The binder covered a patch of the CarD family transcriptional regulator from Brachybacterium muris made up of several β-strands, their connecting loops and a neighbouring helical face. All structures and outcomes described here came from computational predictions of the interface, and no affinity was measured.

Target sequence: MPTAAATTPAPARAPRAGSVLTHPFHGPVRVLSTRTRRVRGTSTEYVELEVIGESMRISVPLGRSEDVGLRDLLEEDQIMSILDQLAQPSPPPPARKETWARRMKQLEMRVQSRALSERVGVVRQILRESGSVPKSLAERRLLRSVLAPLAAEISIARRITLDEARDLMVAAALPEHAQAA

Starting minibinder, 73 residues: MSRLTNAEALAELERLLGPDQKDDLLFMYRSDAGHPIIFTIQAKSGRVVEVEIVDSDESEDGITVEYAREIAA

Computed backbone of the complex, before any changes:
Amino acid sequence: MPTAAATTPAPARAPRAGSVLTHPFHGPVRVLSTRTRRVRGTSTEYVELEVIGESMRISVPLGRSEDVGLRDLLEEDQIMSILDQLAQPSPPPPARKETWARRMKQLEMRVQSRALSERVGVVRQILRESGSVPKSLAERRLLRSVLAPLAAEISIARRITLDEARDLMVAAALPEHAQAA
Amino acid sequence: MSRLTNAEALAELERLLGPDQKDDLLFMYRSDAGHPIIFTIQAKSGRVVEVEIVDSDESEDGITVEYAREIAA
Repeated sequence: MPTAAATTPAPARAPRAGSVLTHPFHGPVRVLSTRTRRVRGTSTEYVELEVIGESMRISVPLGRSEDVGLRDLLEEDQIMSILDQLAQPSPPPPARKETWARRMKQLEMRVQSRALSERVGVVRQILRESGSVPKSLAERRLLRSVLAPLAAEISIARRITLDEARDLMVAAALPEHAQAA
Repeated sequence: MSRLTNAEALAELERLLGPDQKDDLLFMYRSDAGHPIIFTIQAKSGRVVEVEIVDSDESEDGITVEYAREIAA
């Protein structure tokens, strides 16, 4: 059993209590514990996560953290990259005008892709097209869902308030508004 | 005890969290296939709510809420 002794995926190893990770939709989370739950007749180990800054806990199956999109907190160079991406010119508009419903569906698909660059692109697009407080409730909800987790990461990494982190992101995306000329 | 239908579970989730927290949770949530994700969340009312959500190919929203319930402190 020499080959079988190697743990081929590392999920057998429980994350350390107190470790901080990020969830693509909820932002920074702290590992509380692991717990076995019996769900649909199967005993599965779950990682218990506390969403930092919110009264929410999430239980994620152990060994599925990559599928859920859990990752380490951003480092400073990654934060600078996000701010640079927010400052980049918007992609060219589609050749055909989109209805509101189609536009919202496309934005939601990009958010659900879990790719960091797609989520940053959604923030940039909404801020530039609709401002920091969009009129539509659906668009405000979507903006909050991608902006707040990223702002929370920046807040933790730079040891600034959440509002300050949010302001950095808005200023990066809207430099003409911040310069007012 | 029989399981709630998805419609019944969604109604219970809305009753416990209110429409805004429910919509935020469902919008932002995704689970891996076959392994539900369980949330324990404090509603704006102060209640502590447990919610189990799974991906579903048969739901028009792409998810199913298996249950939503208030849990004791």

Each round made one edit to the parent, the best design up to that point.

In round 1, F39W sharply lowered predicted affinity. F39, in the binder's first strand, had rested against target M56 and I58. The variant could not be placed reliably, suggesting that this hydrophobic site had room for a phenyl ring but not the larger indole.

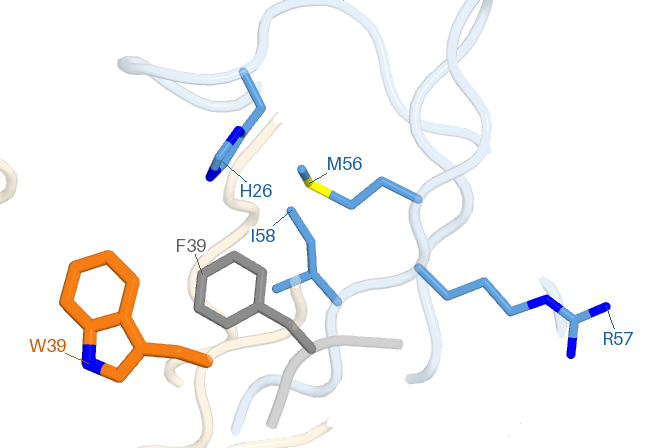
F39W on the parent's pose near target M56 and I58, with the old side chain gray, the new one orange and target residues blue. In every panel, a dashed line is a polar contact in that particular model; a bond that most other predictions lack is treated as absent in the text.

Round 2, D20V, brought a large predicted loss of affinity. D20, in the binder's second helix, had only grazed target R141, yet the variant had no dependable binding mode. Valine's low helix propensity may have mattered more than that contact.

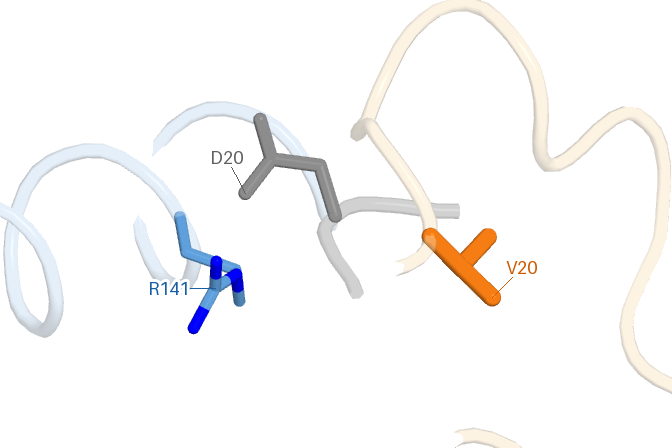
D20V on the parent's pose, with target R141.

After E50K in round 3, the binder was predicted to bind far more loosely than the parent. E50, in its second strand, had formed a salt bridge with target R37. Lysine presumably turned attraction into repulsion, and no convincing complex emerged.

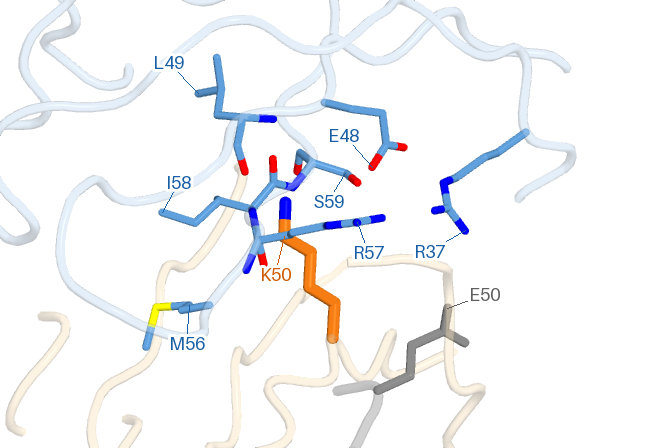
E50K on the parent's pose, with target R37 and R57.

With M28F introduced in round 4, predicted affinity held steady and the parent was retained. Methionine in this binder loop had touched target F25 and S145, whereas phenylalanine kept only S145. Exchanging one hydrophobic group for another apparently offered little.

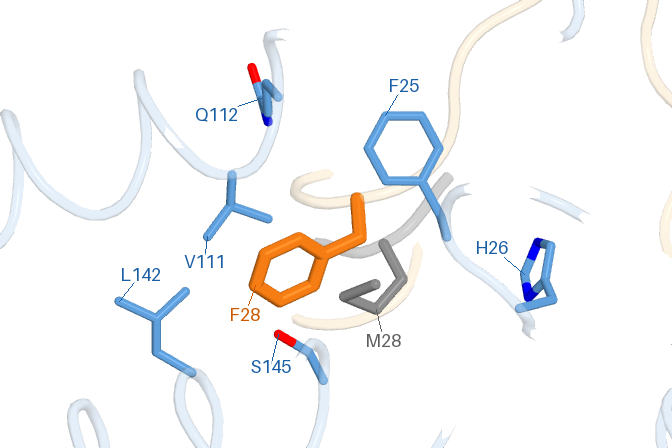
M28F with target F25 and S145.

Round 5, H35Y, produced a steep drop in computed affinity. This binder loop histidine had lain at the fringe of target P61 and R64. The variant's placement was uncertain, a result those faint contacts did not explain.

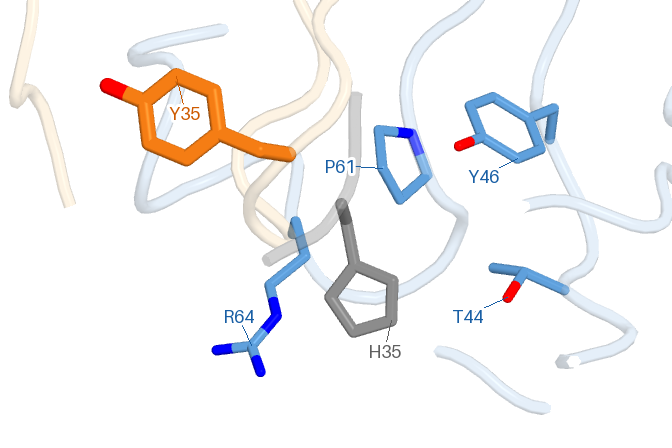
H35Y on the parent's pose, with target P61 and R64.

In round 6, the I41Q variant was expected to bind less tightly than the parent. I41, in the binder's first strand, had leaned on target M56. A polar amide probably suited that methionine less well, and the binding geometry became unclear.

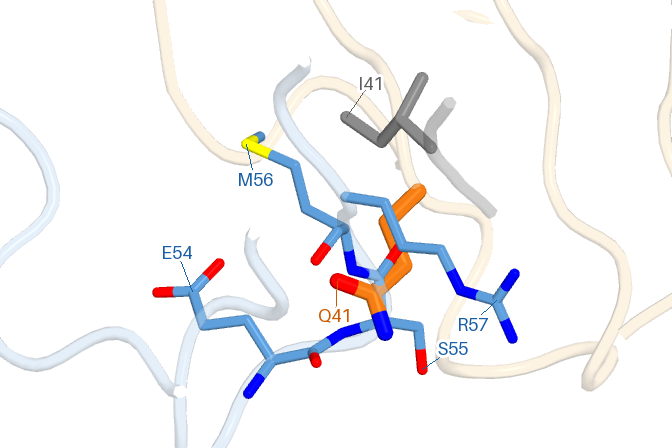
I41Q on the parent's pose, with target M56.

With D24N in round 7, predicted affinity fell steeply. D24, in the binder's second helix, had formed salt bridges with target R141 and R144, and the neutral amide gave no reliable complex. The charge may have supported this particular arrangement, although that did not establish a general need for an acid here.

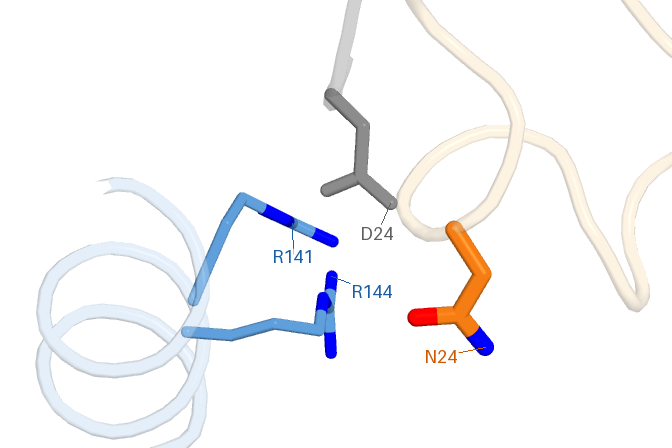
D24N on the parent's pose, with target R141 and R144.

Round 8, T40Q, gave a large loss in modelled affinity. T40 had joined the binder's first strand to target R57 through a backbone hydrogen bond, and the variant lacked a settled position. β-branched threonine favors an extended backbone and may have steadied the pairing.

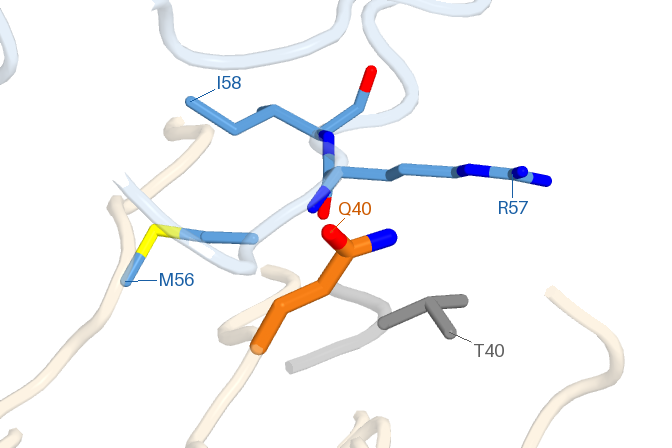
T40Q on the parent's pose, with target R57.

In round 9, D23E was predicted to tighten binding and was carried forward. Aspartate in the binder's second helix had formed a salt bridge with target R141, while glutamate made no persistent contact. Elsewhere, binder H35 gained packing against target R64. That contact or glutamate's greater helix propensity may have contributed.

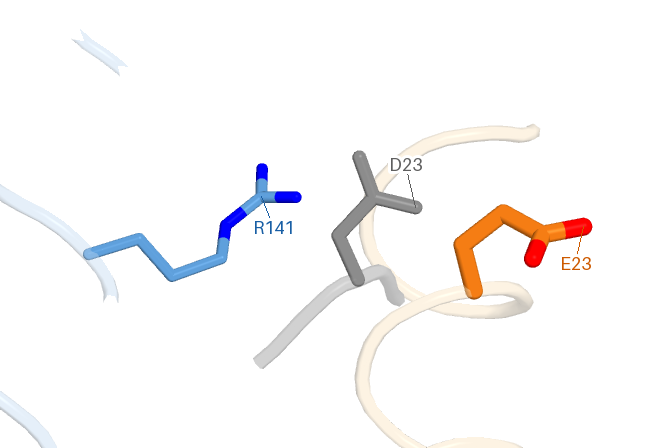
D23E with target R141.

With T40W introduced in round 10, computed affinity fell far below that of the new parent. Binder T40 had both paired with and packed against target R57, but the variant could not be positioned with confidence. Like glutamine, tryptophan is larger and lacks β-branching, which pointed to a preference for a compact strand residue.

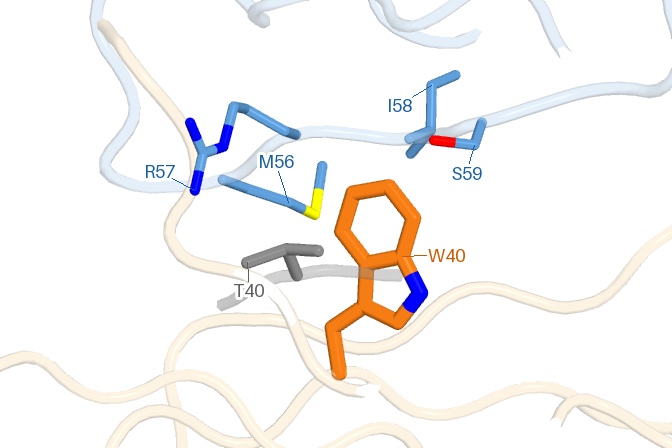
T40W on the parent's pose, with target R57 and S59.

Round 11, E50R, led to a heavy predicted loss. The edit removed the second-strand acid that paired with target R37 and left no credible binding mode. Together with lysine, it suggested that positive charge was poorly tolerated here.

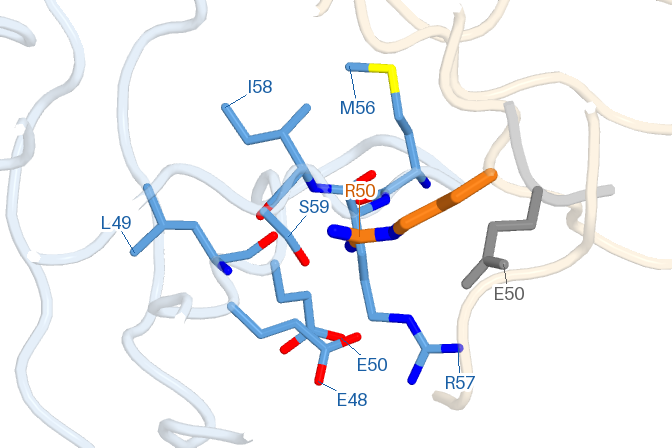
E50R on the parent's pose, with target R57 and S59.

In round 12, E52W made modelled binding much looser. The binder's second-strand glutamate had skimmed target V39 and Y46. Tryptophan packed against V39, but binder M28, H35 and I37 lost their respective contacts with target M56, V60 and I58. The bulky ring seemed to gain local packing at the expense of the wider fit.

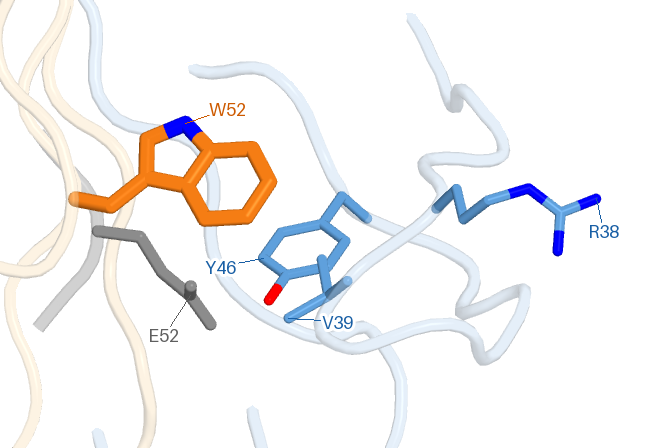
E52W with target V39 and Y46.

With M28R in round 13, predicted affinity rose, and the variant became the parent. Arginine preserved this loop position's packing against target F25, H26 and M56, adding a hydrogen bond to H26 and a salt bridge with target E54. Binder D32 also met target H26. Unlike phenylalanine, arginine combines an aliphatic stem with a charged tip, which plausibly suited this mixed surface.

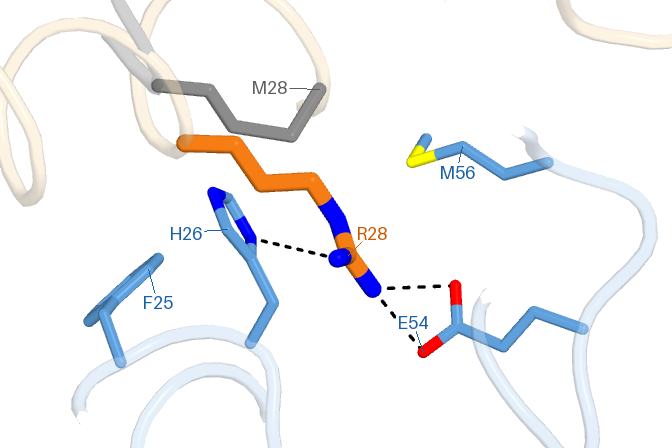
M28R with target F25, H26, E54 and M56.

Round 14, the reversion E23D, gave predicted parity, so the binder kept E23. Either acid at this helical position only brushed target R141. Glutamate's earlier advantage therefore appeared to depend on the surrounding design.

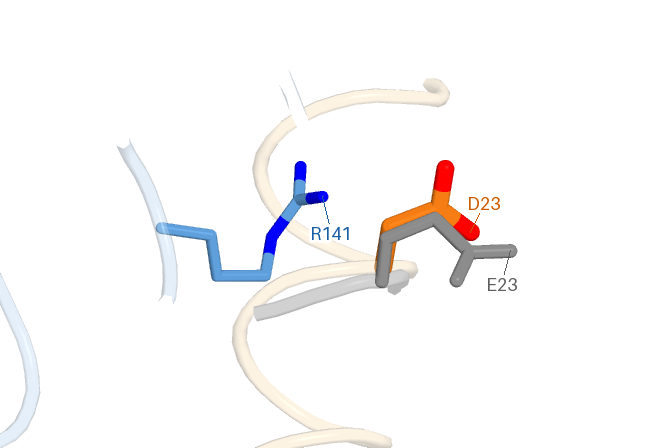
E23D with target R141.

In round 15, F27R was predicted to loosen binding. The binder's loop phenylalanine had lain against target R141, L142 and S145, whereas arginine scarcely reached target F25 and R141. Binder I37 gained packing on target V60, but binder D24 lost its salt bridge and D32 its packing. A cation was probably a poor substitute for a hydrophobic ring beside target R141.

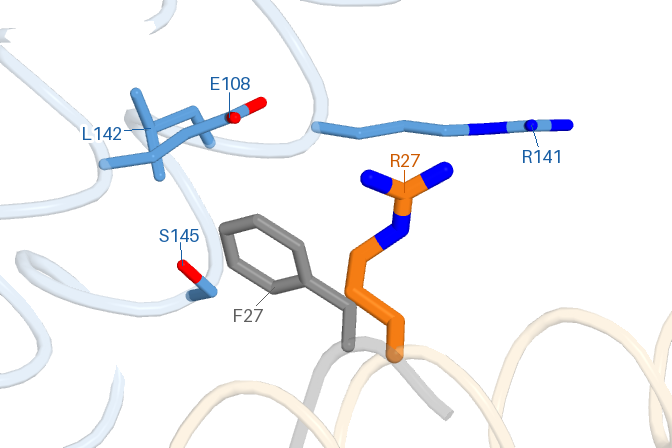
F27R with target R141, L142 and S145.

With D24P introduced in round 16, computed affinity rose, and the edit was kept. Proline in the second helix gave up the salt bridge to target R141 and lightly touched target H26. The binder shifted, bringing its L25, F27 and Y29 against target M56, F25 and H23, respectively. Binder F27 left target R141 and L142, and binder R28 lost its hydrogen bond. Unlike asparagine, proline constrains the backbone, which may have favored new packing that outweighed these losses.

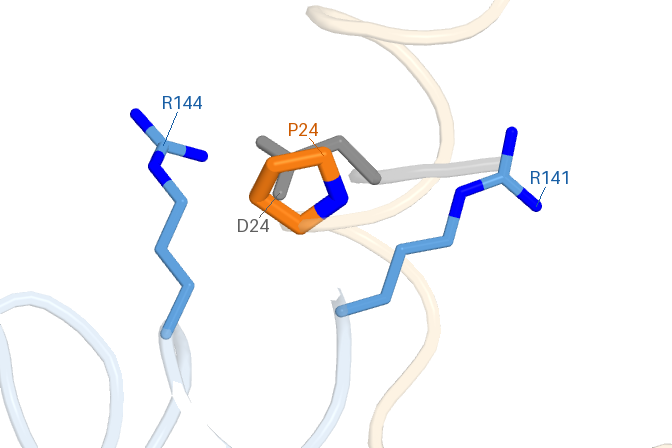
D24P with target R141 and R144.

Round 17, S31L, resulted in a predicted loss of affinity. The binder's loop serine had made no lasting contact, while leucine reached target F25, V111 and L142. The binder moved again: its F27 returned to target R141 and L142 and its R28 regained the hydrogen bond, but its L25 and F27 left target M56 and F25. The added bulk seemingly displaced a more favorable arrangement.

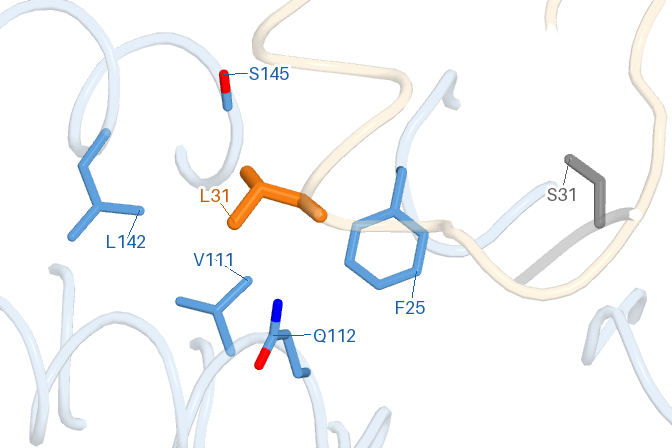
S31L, with the parent laid onto the new pose, near target F25, V111 and L142.

In round 18, the T64E variant was expected to bind far more weakly than the parent. T64, in the binder's third strand, had no stable target contact, so the interface did not explain why the complex became ill defined. Losing a strand-favoring residue may have disturbed the fold.

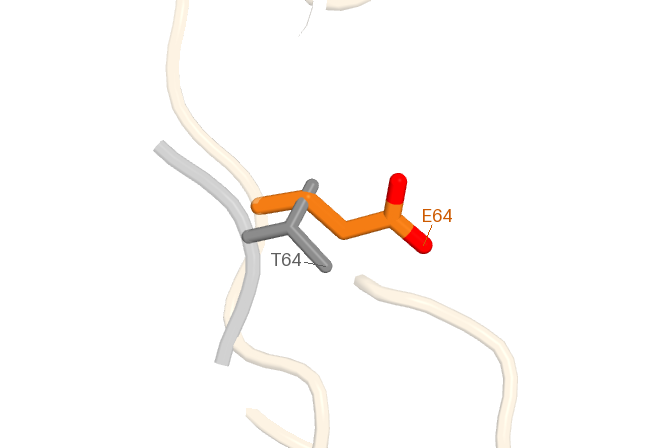
T64E, with no target residue near enough to be drawn.

The highest-ranked design was the round 16 variant, carrying D23E, D24P and M28R. Its interface was modelled with confidence, and its predicted binding was far better than that of the start.

Final sequence: MSRLTNAEALAELERLLGPDQKEPLLFRYRSDAGHPIIFTIQAKSGRVVEVEIVDSDESEDGITVEYAREIAA

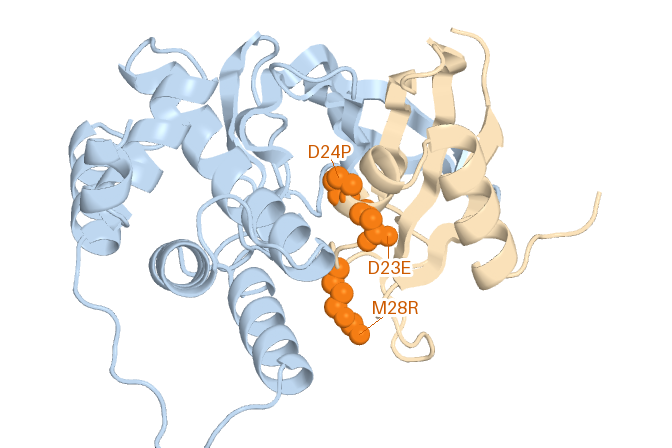
The final complex, with the target pale blue, the binder pale orange and side chains differing from the start as orange spheres.

Overall, the predictions favored a binder strand whose I38, T40 and Q42 paired through the backbone with target S59, R57 and S55. Along it they preferred compact threonine at position 40, with hydrophobic F39 and I41 against target M56. Acidic binder residues complemented the nearby arginines, E50 pairing with target R37, and E52 and E66 with target R40.

Beside this strand, the favored arrangement set binder L25 against target M56, and aromatic binder F27 and Y29 against target F25. It came with proline at binder position 24 and arginine at 28, although neither made a firm contact in the final model. The predictions disfavored positive charge at binder positions 27 and 50, larger side chains at 31, 35, 39, 40 and 52, and a polar residue at 41. They also penalized D20V, D24N and T64E, so neither a conservative substitution nor a position with little target contact could be assumed harmless.